Client: A tyrosine on one of the target's helices lies against two loops of my nanobody. The target is a DUF7226 domain-containing protein from Pasteurellaceae: MIINFNDFNELDSTDAPQADDLHKVYTVTSLIGEEPTLSHDDQLLASKMGIVDRQVRYYKAAARILGFLDSKDCLTRAGRDLLSSQGDFMDTIVTAFQYSNIGVCWCTYYQVSSVLDVPLEITEVIKFLNYAFGANLSDSTKKRRAKTLIKWVNEYSQHIRTR
The starting nanobody is: EVQLVESGGGQVETGGSLRLSCQASGSLDDLQLVAWFRQRPGKEREFVATIFTNDDKKTYGSSVKGRFTISRDNAKSTVYLQMNSLKPEDTAVYYCYAKQPGGESWGQGTQVTVSS

In silico complex, binder last:
Amino acid sequence: MIINFNDFNELDSTDAPQADDLHKVYTVTSLIGEEPTLSHDDQLLASKMGIVDRQVRYYKAAARILGFLDSKDCLTRAGRDLLSSQGDFMDTIVTAFQYSNIGVCWCTYYQVSSVLDVPLEITEVIKFLNYAFGANLSDSTKKRRAKTLIKWVNEYSQHIRTR
Amino acid sequence: EVQLVESGGGQVETGGSLRLSCQASGSLDDLQLVAWFRQRPGKEREFVATIFTNDDKKTYGSSVKGRFTISRDNAKSTVYLQMNSLKPEDTAVYYCYAKQPGGESWGQGTQVTVSS
């Protein structure tokens, strides 16, 4: 029997990442883990990361999507495990991505076991975002989020090729 | 692969309640999601409810939204479906489903019968 998950179009904007650089997702998580009060001071976080305040909010949201921060931007158990991983936190991030709501839906849509195996053509990623989000994201937002998802997969693919 | 065992089905009158249980053979945190599907007489299997394990986000089929609640208990490795305000249309075999990297698993199903 083939099971259809077409009714999974219930993801919303809090499930879709805007932050492109997974190394910076690690960095924001690490800074908050060392000094938890930083989670409430975007200007100081931005200064320590060398980015602007708006981008800090994107990186905190990505850490929440990956399960490293909770809804109050406090470090989770998964965040502590990320920070204790020795030398190759990218494998931990990709595992977290595959367990995230969007990663699960993405792999389910293409019937693959890994985000490394999904089609990365922008039109295919937008088809997936239409399935997963429906009207909860605008078309222009879907285009921007598709680019972020493609960058996440490409960043990990480049990582495994150079290690 | 995870093994899933449903229980809690039975016969109940219209307007009644039942709670289904789905016990997994391992930790629920090793799963990506757990869901309930049902197969009504003469119909194809249809989606009922999902819980995502990352953040406990819950989604429901339109015919059950507001009446059914999915939840989990990690200590017991169990996912629940609380079914309230039951209607004869809810008569079906209810299946537990789990997805994990590399595969998916189904329970054997439990019968729910709602009488007039």

Consultant: That is the target's Y99, numbering each chain sequentially rather than by an antibody scheme. Every structure and outcome here is a computed prediction, not a measurement. Each mutant is built on and compared with the best design so far, the template.

Client: Do L33N and Y97H together favour or disfavour binding?

Consultant: They are predicted to disfavour it strongly. In the template, CDR1's L33 rests on target V104 and CDR3's Y97 on target F5. The mutant has no reliable pose, perhaps because both hydrophobic contacts become more polar.

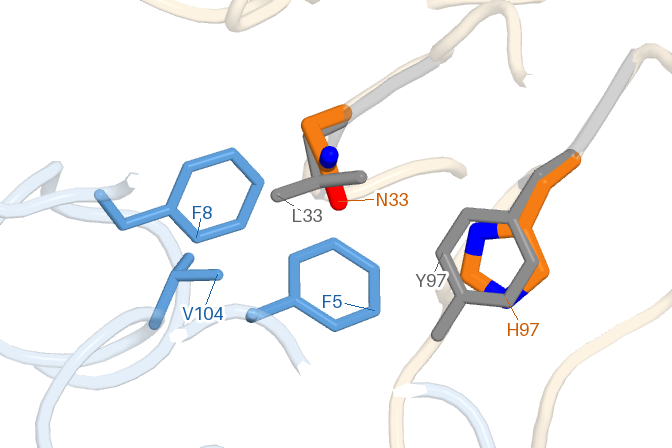
L33N and Y97H on the template's pose near target F5, F8 and V104, with old side chains gray, new ones orange and target residues blue. Only one of the repeated predictions is pictured each time, with dashes for its possible hydrogen bonds; the text follows the consensus of the predictions, so the two can differ.

Client: Does the D30H, N54L mutant enhance binding?

Consultant: No, predicted binding is about unchanged, so the template stays. CDR1's H30 keeps the hydrogen bond to target Y99, which needs only its backbone. In CDR2, L54 trades a hydrogen bond to target I65's backbone for packing against G67.

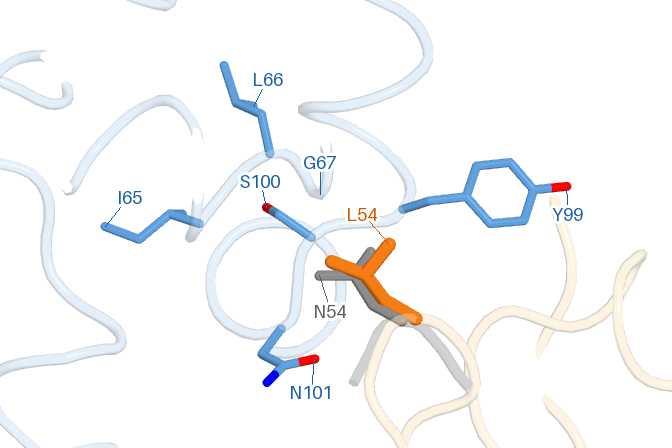
N54L beside target I65, G67 and S100.

Client: Is Q32I with N54Y an upgrade?

Consultant: No, it's a large predicted downgrade, with no dependable pose. The binder's Q32 lies against target Y99 and V104 and hydrogen-bonds to Q98's backbone. Isoleucine cannot make that bond, and tyrosine may be too bulky at 54.

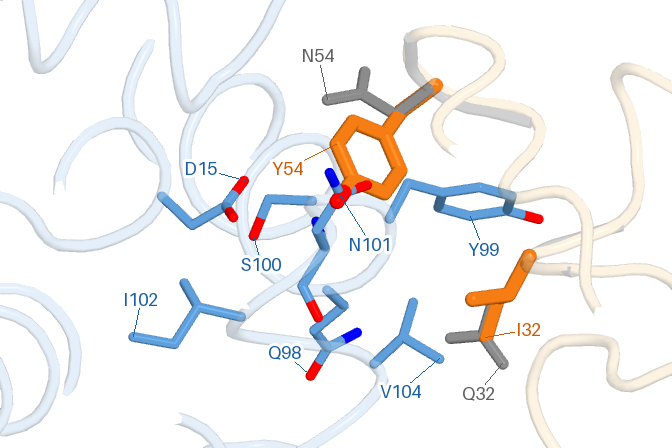
N54Y and Q32I on the template's pose near target Q98, Y99 and N101.

Client: How does D30S with Q32M affect binding?

Consultant: The prediction strongly disfavours it, and no clear pose emerges. Since binder position 30 bonds through its backbone, I suspect M32, which keeps glutamine's length without its hydrogen bond.

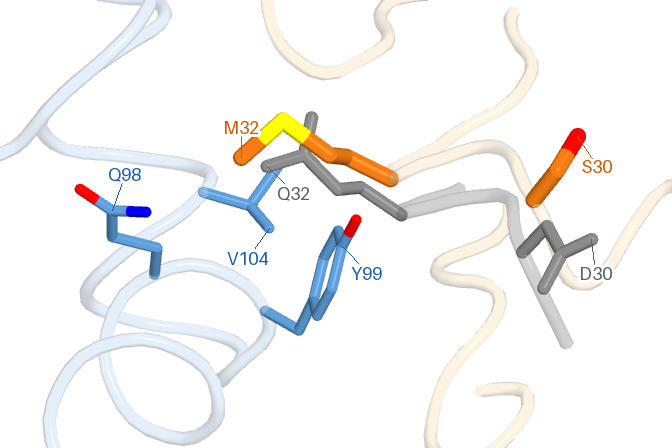
Q32M and D30S near target Q98, Y99 and V104.

Client: Do V34L and Q100K enhance binding?

Consultant: Yes, they enhance predicted binding, and this becomes the template. Neither position, in CDR1 and CDR3 respectively, touches the target consistently before or after, so contacts don't explain the gain.

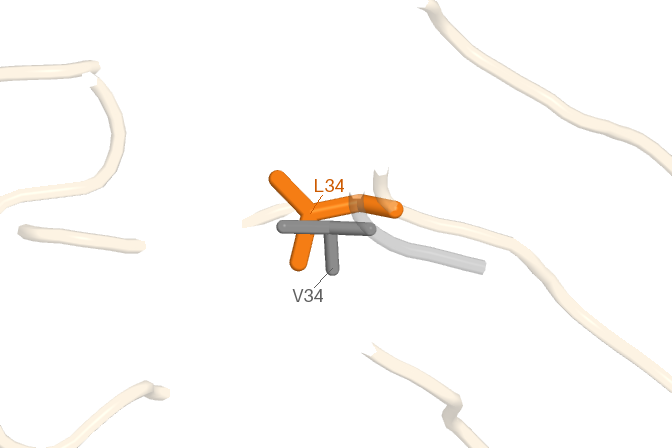
V34L, with no target residue close enough to draw.

Client: Is D30Y with E104F an upgrade?

Consultant: No, it's a steep downgrade in the model. CDR3's E104 only grazes target M1 and I3, whereas F104 settles against Q111 and V112. The pose shifts, and the binder's hydrogen bonds from position 30 to Y99 and from N54 to I65 disappear. The new aromatic contact may pull the nanobody out of place.

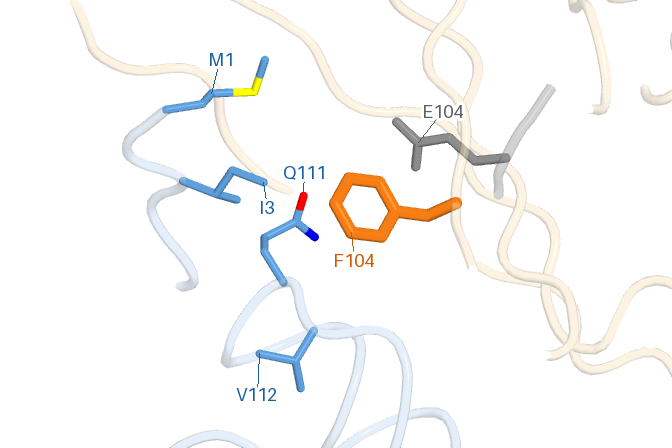
E104F among target M1, I3, Q111 and V112.

Client: Do Q32M and L34M favour binding?

Consultant: They are expected to disfavour it heavily, leaving no trustworthy pose. The binder's L34 has no lasting target contact to lose, so suspicion again falls on M32 and the missing bond to target Q98.

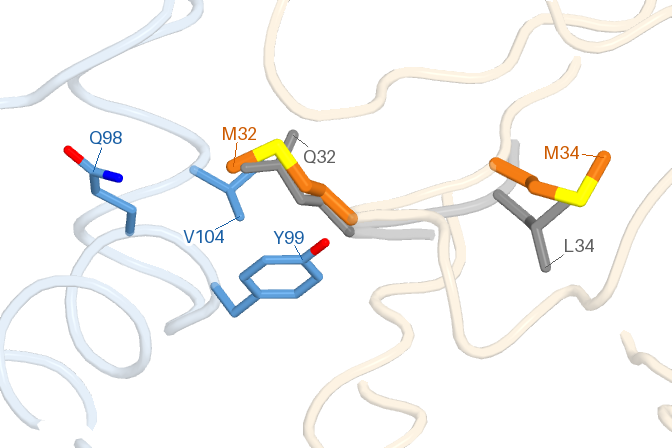
Q32M and L34M near target Q98, Y99 and V104.

Client: Does F52I with K57G enhance binding?

Consultant: No, predicted binding drops sharply, and the pose is unresolved. In CDR2, F52 covers target L11, N101 and C105, while K57 forms salt bridges with D12 and D15. Isoleucine lacks the broad ring and glycine the charge; either loss could matter.

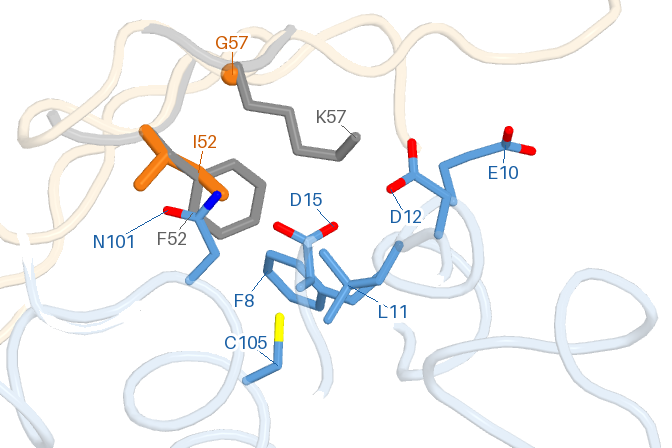
F52I and K57G on the template's pose near target L11, D12, D15 and C105.

Client: Are Q32A, Y97V and K99V together an upgrade?

Consultant: Yes, a predicted upgrade, and the new template. The binder's A32 gives up the bond to target Q98 but still touches Y99 and V104, so that bond is dispensable here. In CDR3, V97 keeps the contact Y97 now has with target I3, and position 99 switches from T108 to I3. Binder F52 gains target V104, K100 gains Y99 and P101 gains Q98, though D30's bond to Y99 goes. Smaller side chains may let the surfaces nestle closer, but no substitution earns the credit alone.

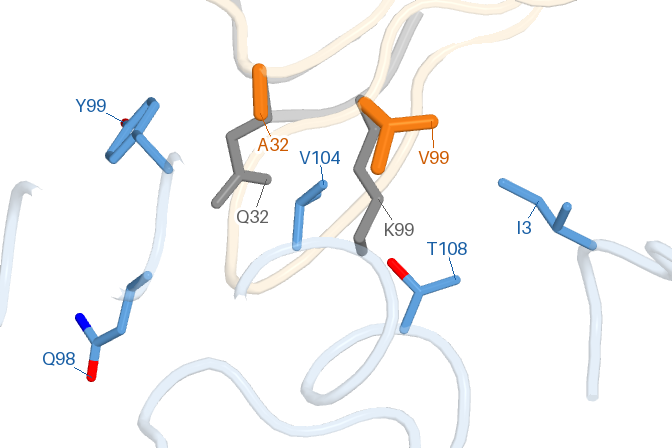
Q32A and K99V near target I3, Y99, V104 and T108.

Client: Do A32M and K100G favour or disfavour binding?

Consultant: They strongly disfavour predicted binding, with no convincing pose. Both binder positions lean on target Y99 in the template. Methionine may crowd it, while glycine removes lysine's packing and may loosen CDR3.

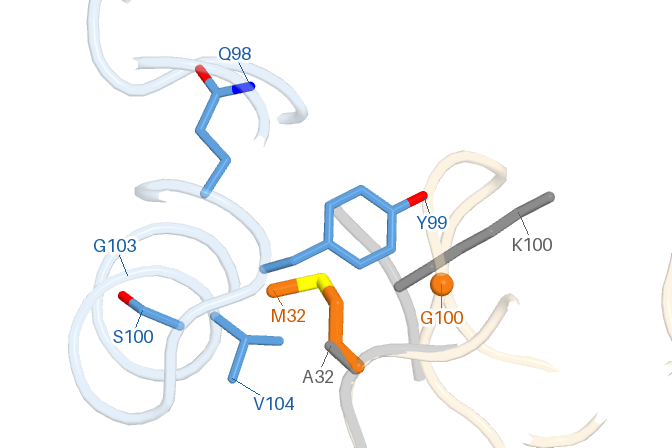
A32M and K100G on the template's pose near target Y99 and V104.

Client: Does L31S with N54L enhance binding?

Consultant: Yes, computed binding improves, and both join the template. CDR1's position 31 only brushes target Y99 either way. Binder L54 swaps the bond to target I65 for packing on G67 and S100, and framework S62 gains hydrogen bonds to target D7. N54L made no net difference alongside D30H, so its value may depend on its company.

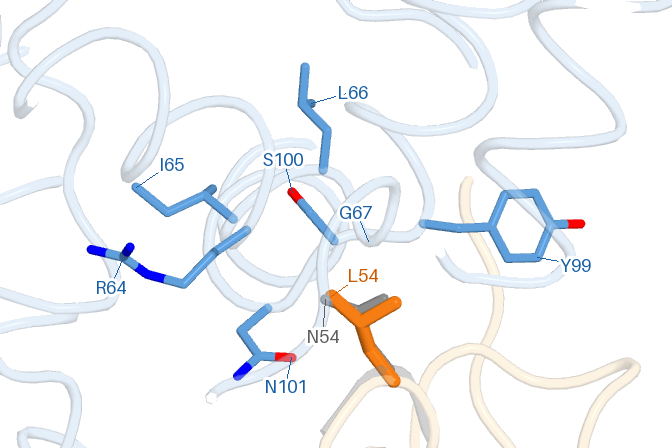
N54L beside target I65, G67 and S100.

Client: Is P101Y with E104I an upgrade?

Consultant: No, the model makes it a major downgrade. CDR3's P101 fits against target Q98, Y99, C107 and S113, and tyrosine keeps only Q98 and Y99. Binder I104 touches target I3, as the glutamate does. Farther off, binder K57 loses its packing on L11 and D15. Proline's compact, rigid ring probably suits this spot better.

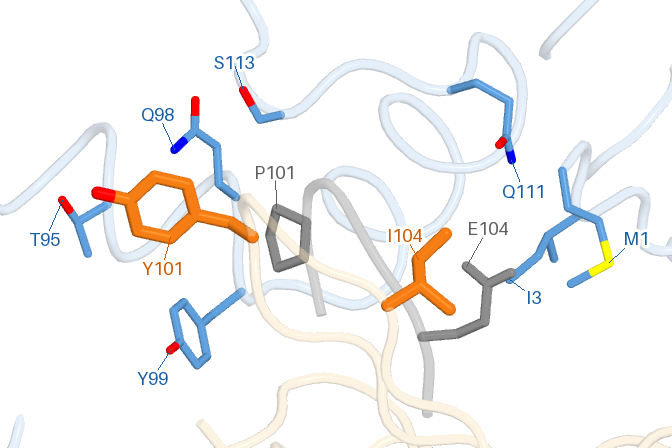
P101Y and E104I near target I3, Q98, Y99 and S113.

Client: What do L33I and F52I do for binding?

Consultant: They are predicted to disfavour it greatly, and the pose becomes uncertain. The binder's L33 and F52 share target V104, with F52 also reaching F8, L11, N101 and C105. Isoleucine is hydrophobic too, so shape seems to matter.

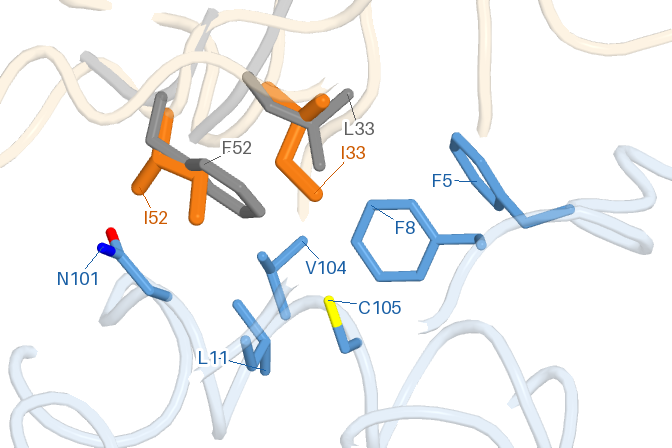
F52I and L33I on the template's pose near target F8, L11, V104 and C105.

Client: Does the F52M, D55N, P101H mutant enhance binding?

Consultant: No, expected binding falls a long way, with no settled pose. CDR2's D55 hydrogen-bonds to target N101 but sits near the like charge of D15, which asparagine should relieve. Any benefit may be swamped by losing the close-fitting rings of binder F52 and P101.

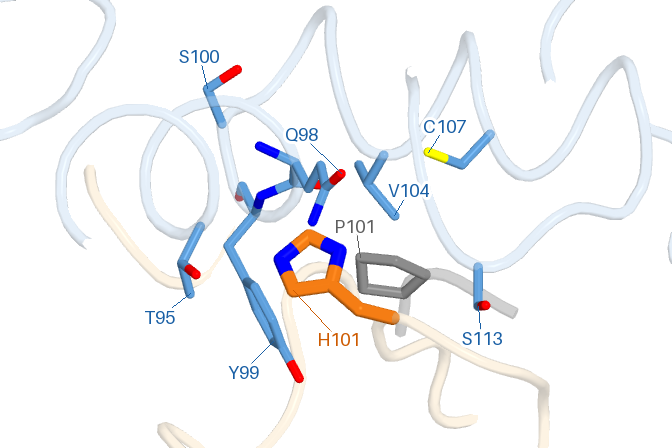
P101H on the template's pose near target Q98, Y99, C107 and S113.

Client: Is A32D with K100R an upgrade?

Consultant: No, it's a severe predicted downgrade, lacking a credible pose. Aspartate would put a charge where binder A32 meets target Y99 and V104, which is probably costly. Arginine keeps K100's charge, but its broader tip may fit Y99 differently.

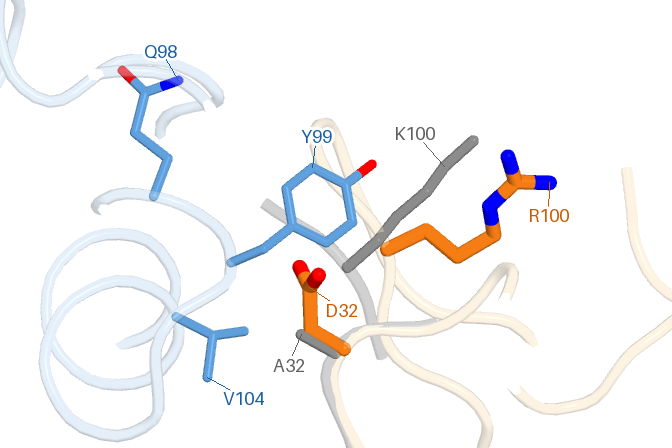
A32D and K100R on the template's pose near target Q98, Y99 and V104.

Client: Which design comes out best?

Consultant: The one carrying L31S, Q32A, V34L, N54L, Y97V, K99V and Q100K. It has a confidently modelled interface and is predicted to bind far better than the start: EVQLVESGGGQVETGGSLRLSCQASGSLDDSALLAWFRQRPGKEREFVATIFTLDDKKTYGSSVKGRFTISRDNAKSTVYLQMNSLKPEDTAVYYCVAVKPGGESWGQGTQVTVSS

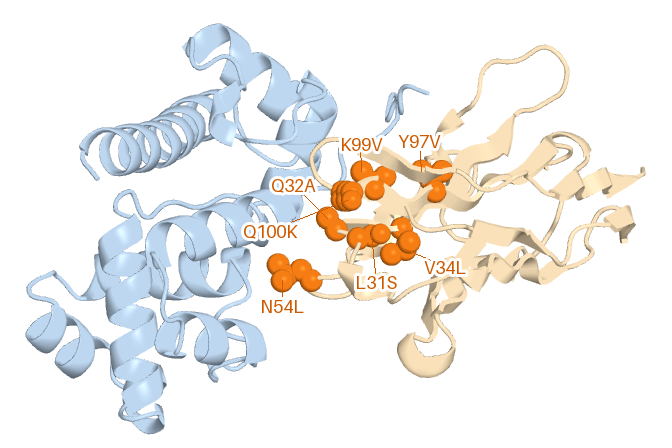
The final complex, with the target pale blue, the binder pale orange and side chains that differ from the start as orange spheres.

Client: So what does this target want from a binder?

Consultant: The predictions favour close hydrophobic packing with a polar rim. Around target Y99 and V104, they favour a small A32, with L33, K100 and a compact P101. The binder's aromatic F52 spans the patch from target F8 and L11 to C105, and L54 lies on G67 and S100. The target's N-terminal stretch, M1 to F8, takes nonpolar side chains: framework F37, F47 and W106, plus CDR3's V99. At the acidic edge, binder K57 pairs with D12 and D15, K65 with E10, and S62 hydrogen-bonds to D7.

The predictions argue against methionine, isoleucine or aspartate at binder position 32, replacing L33 or F52, larger rings at 101 and hydrophobic substitutions at 104. Every substitution came with others, so these are inferences from combinations.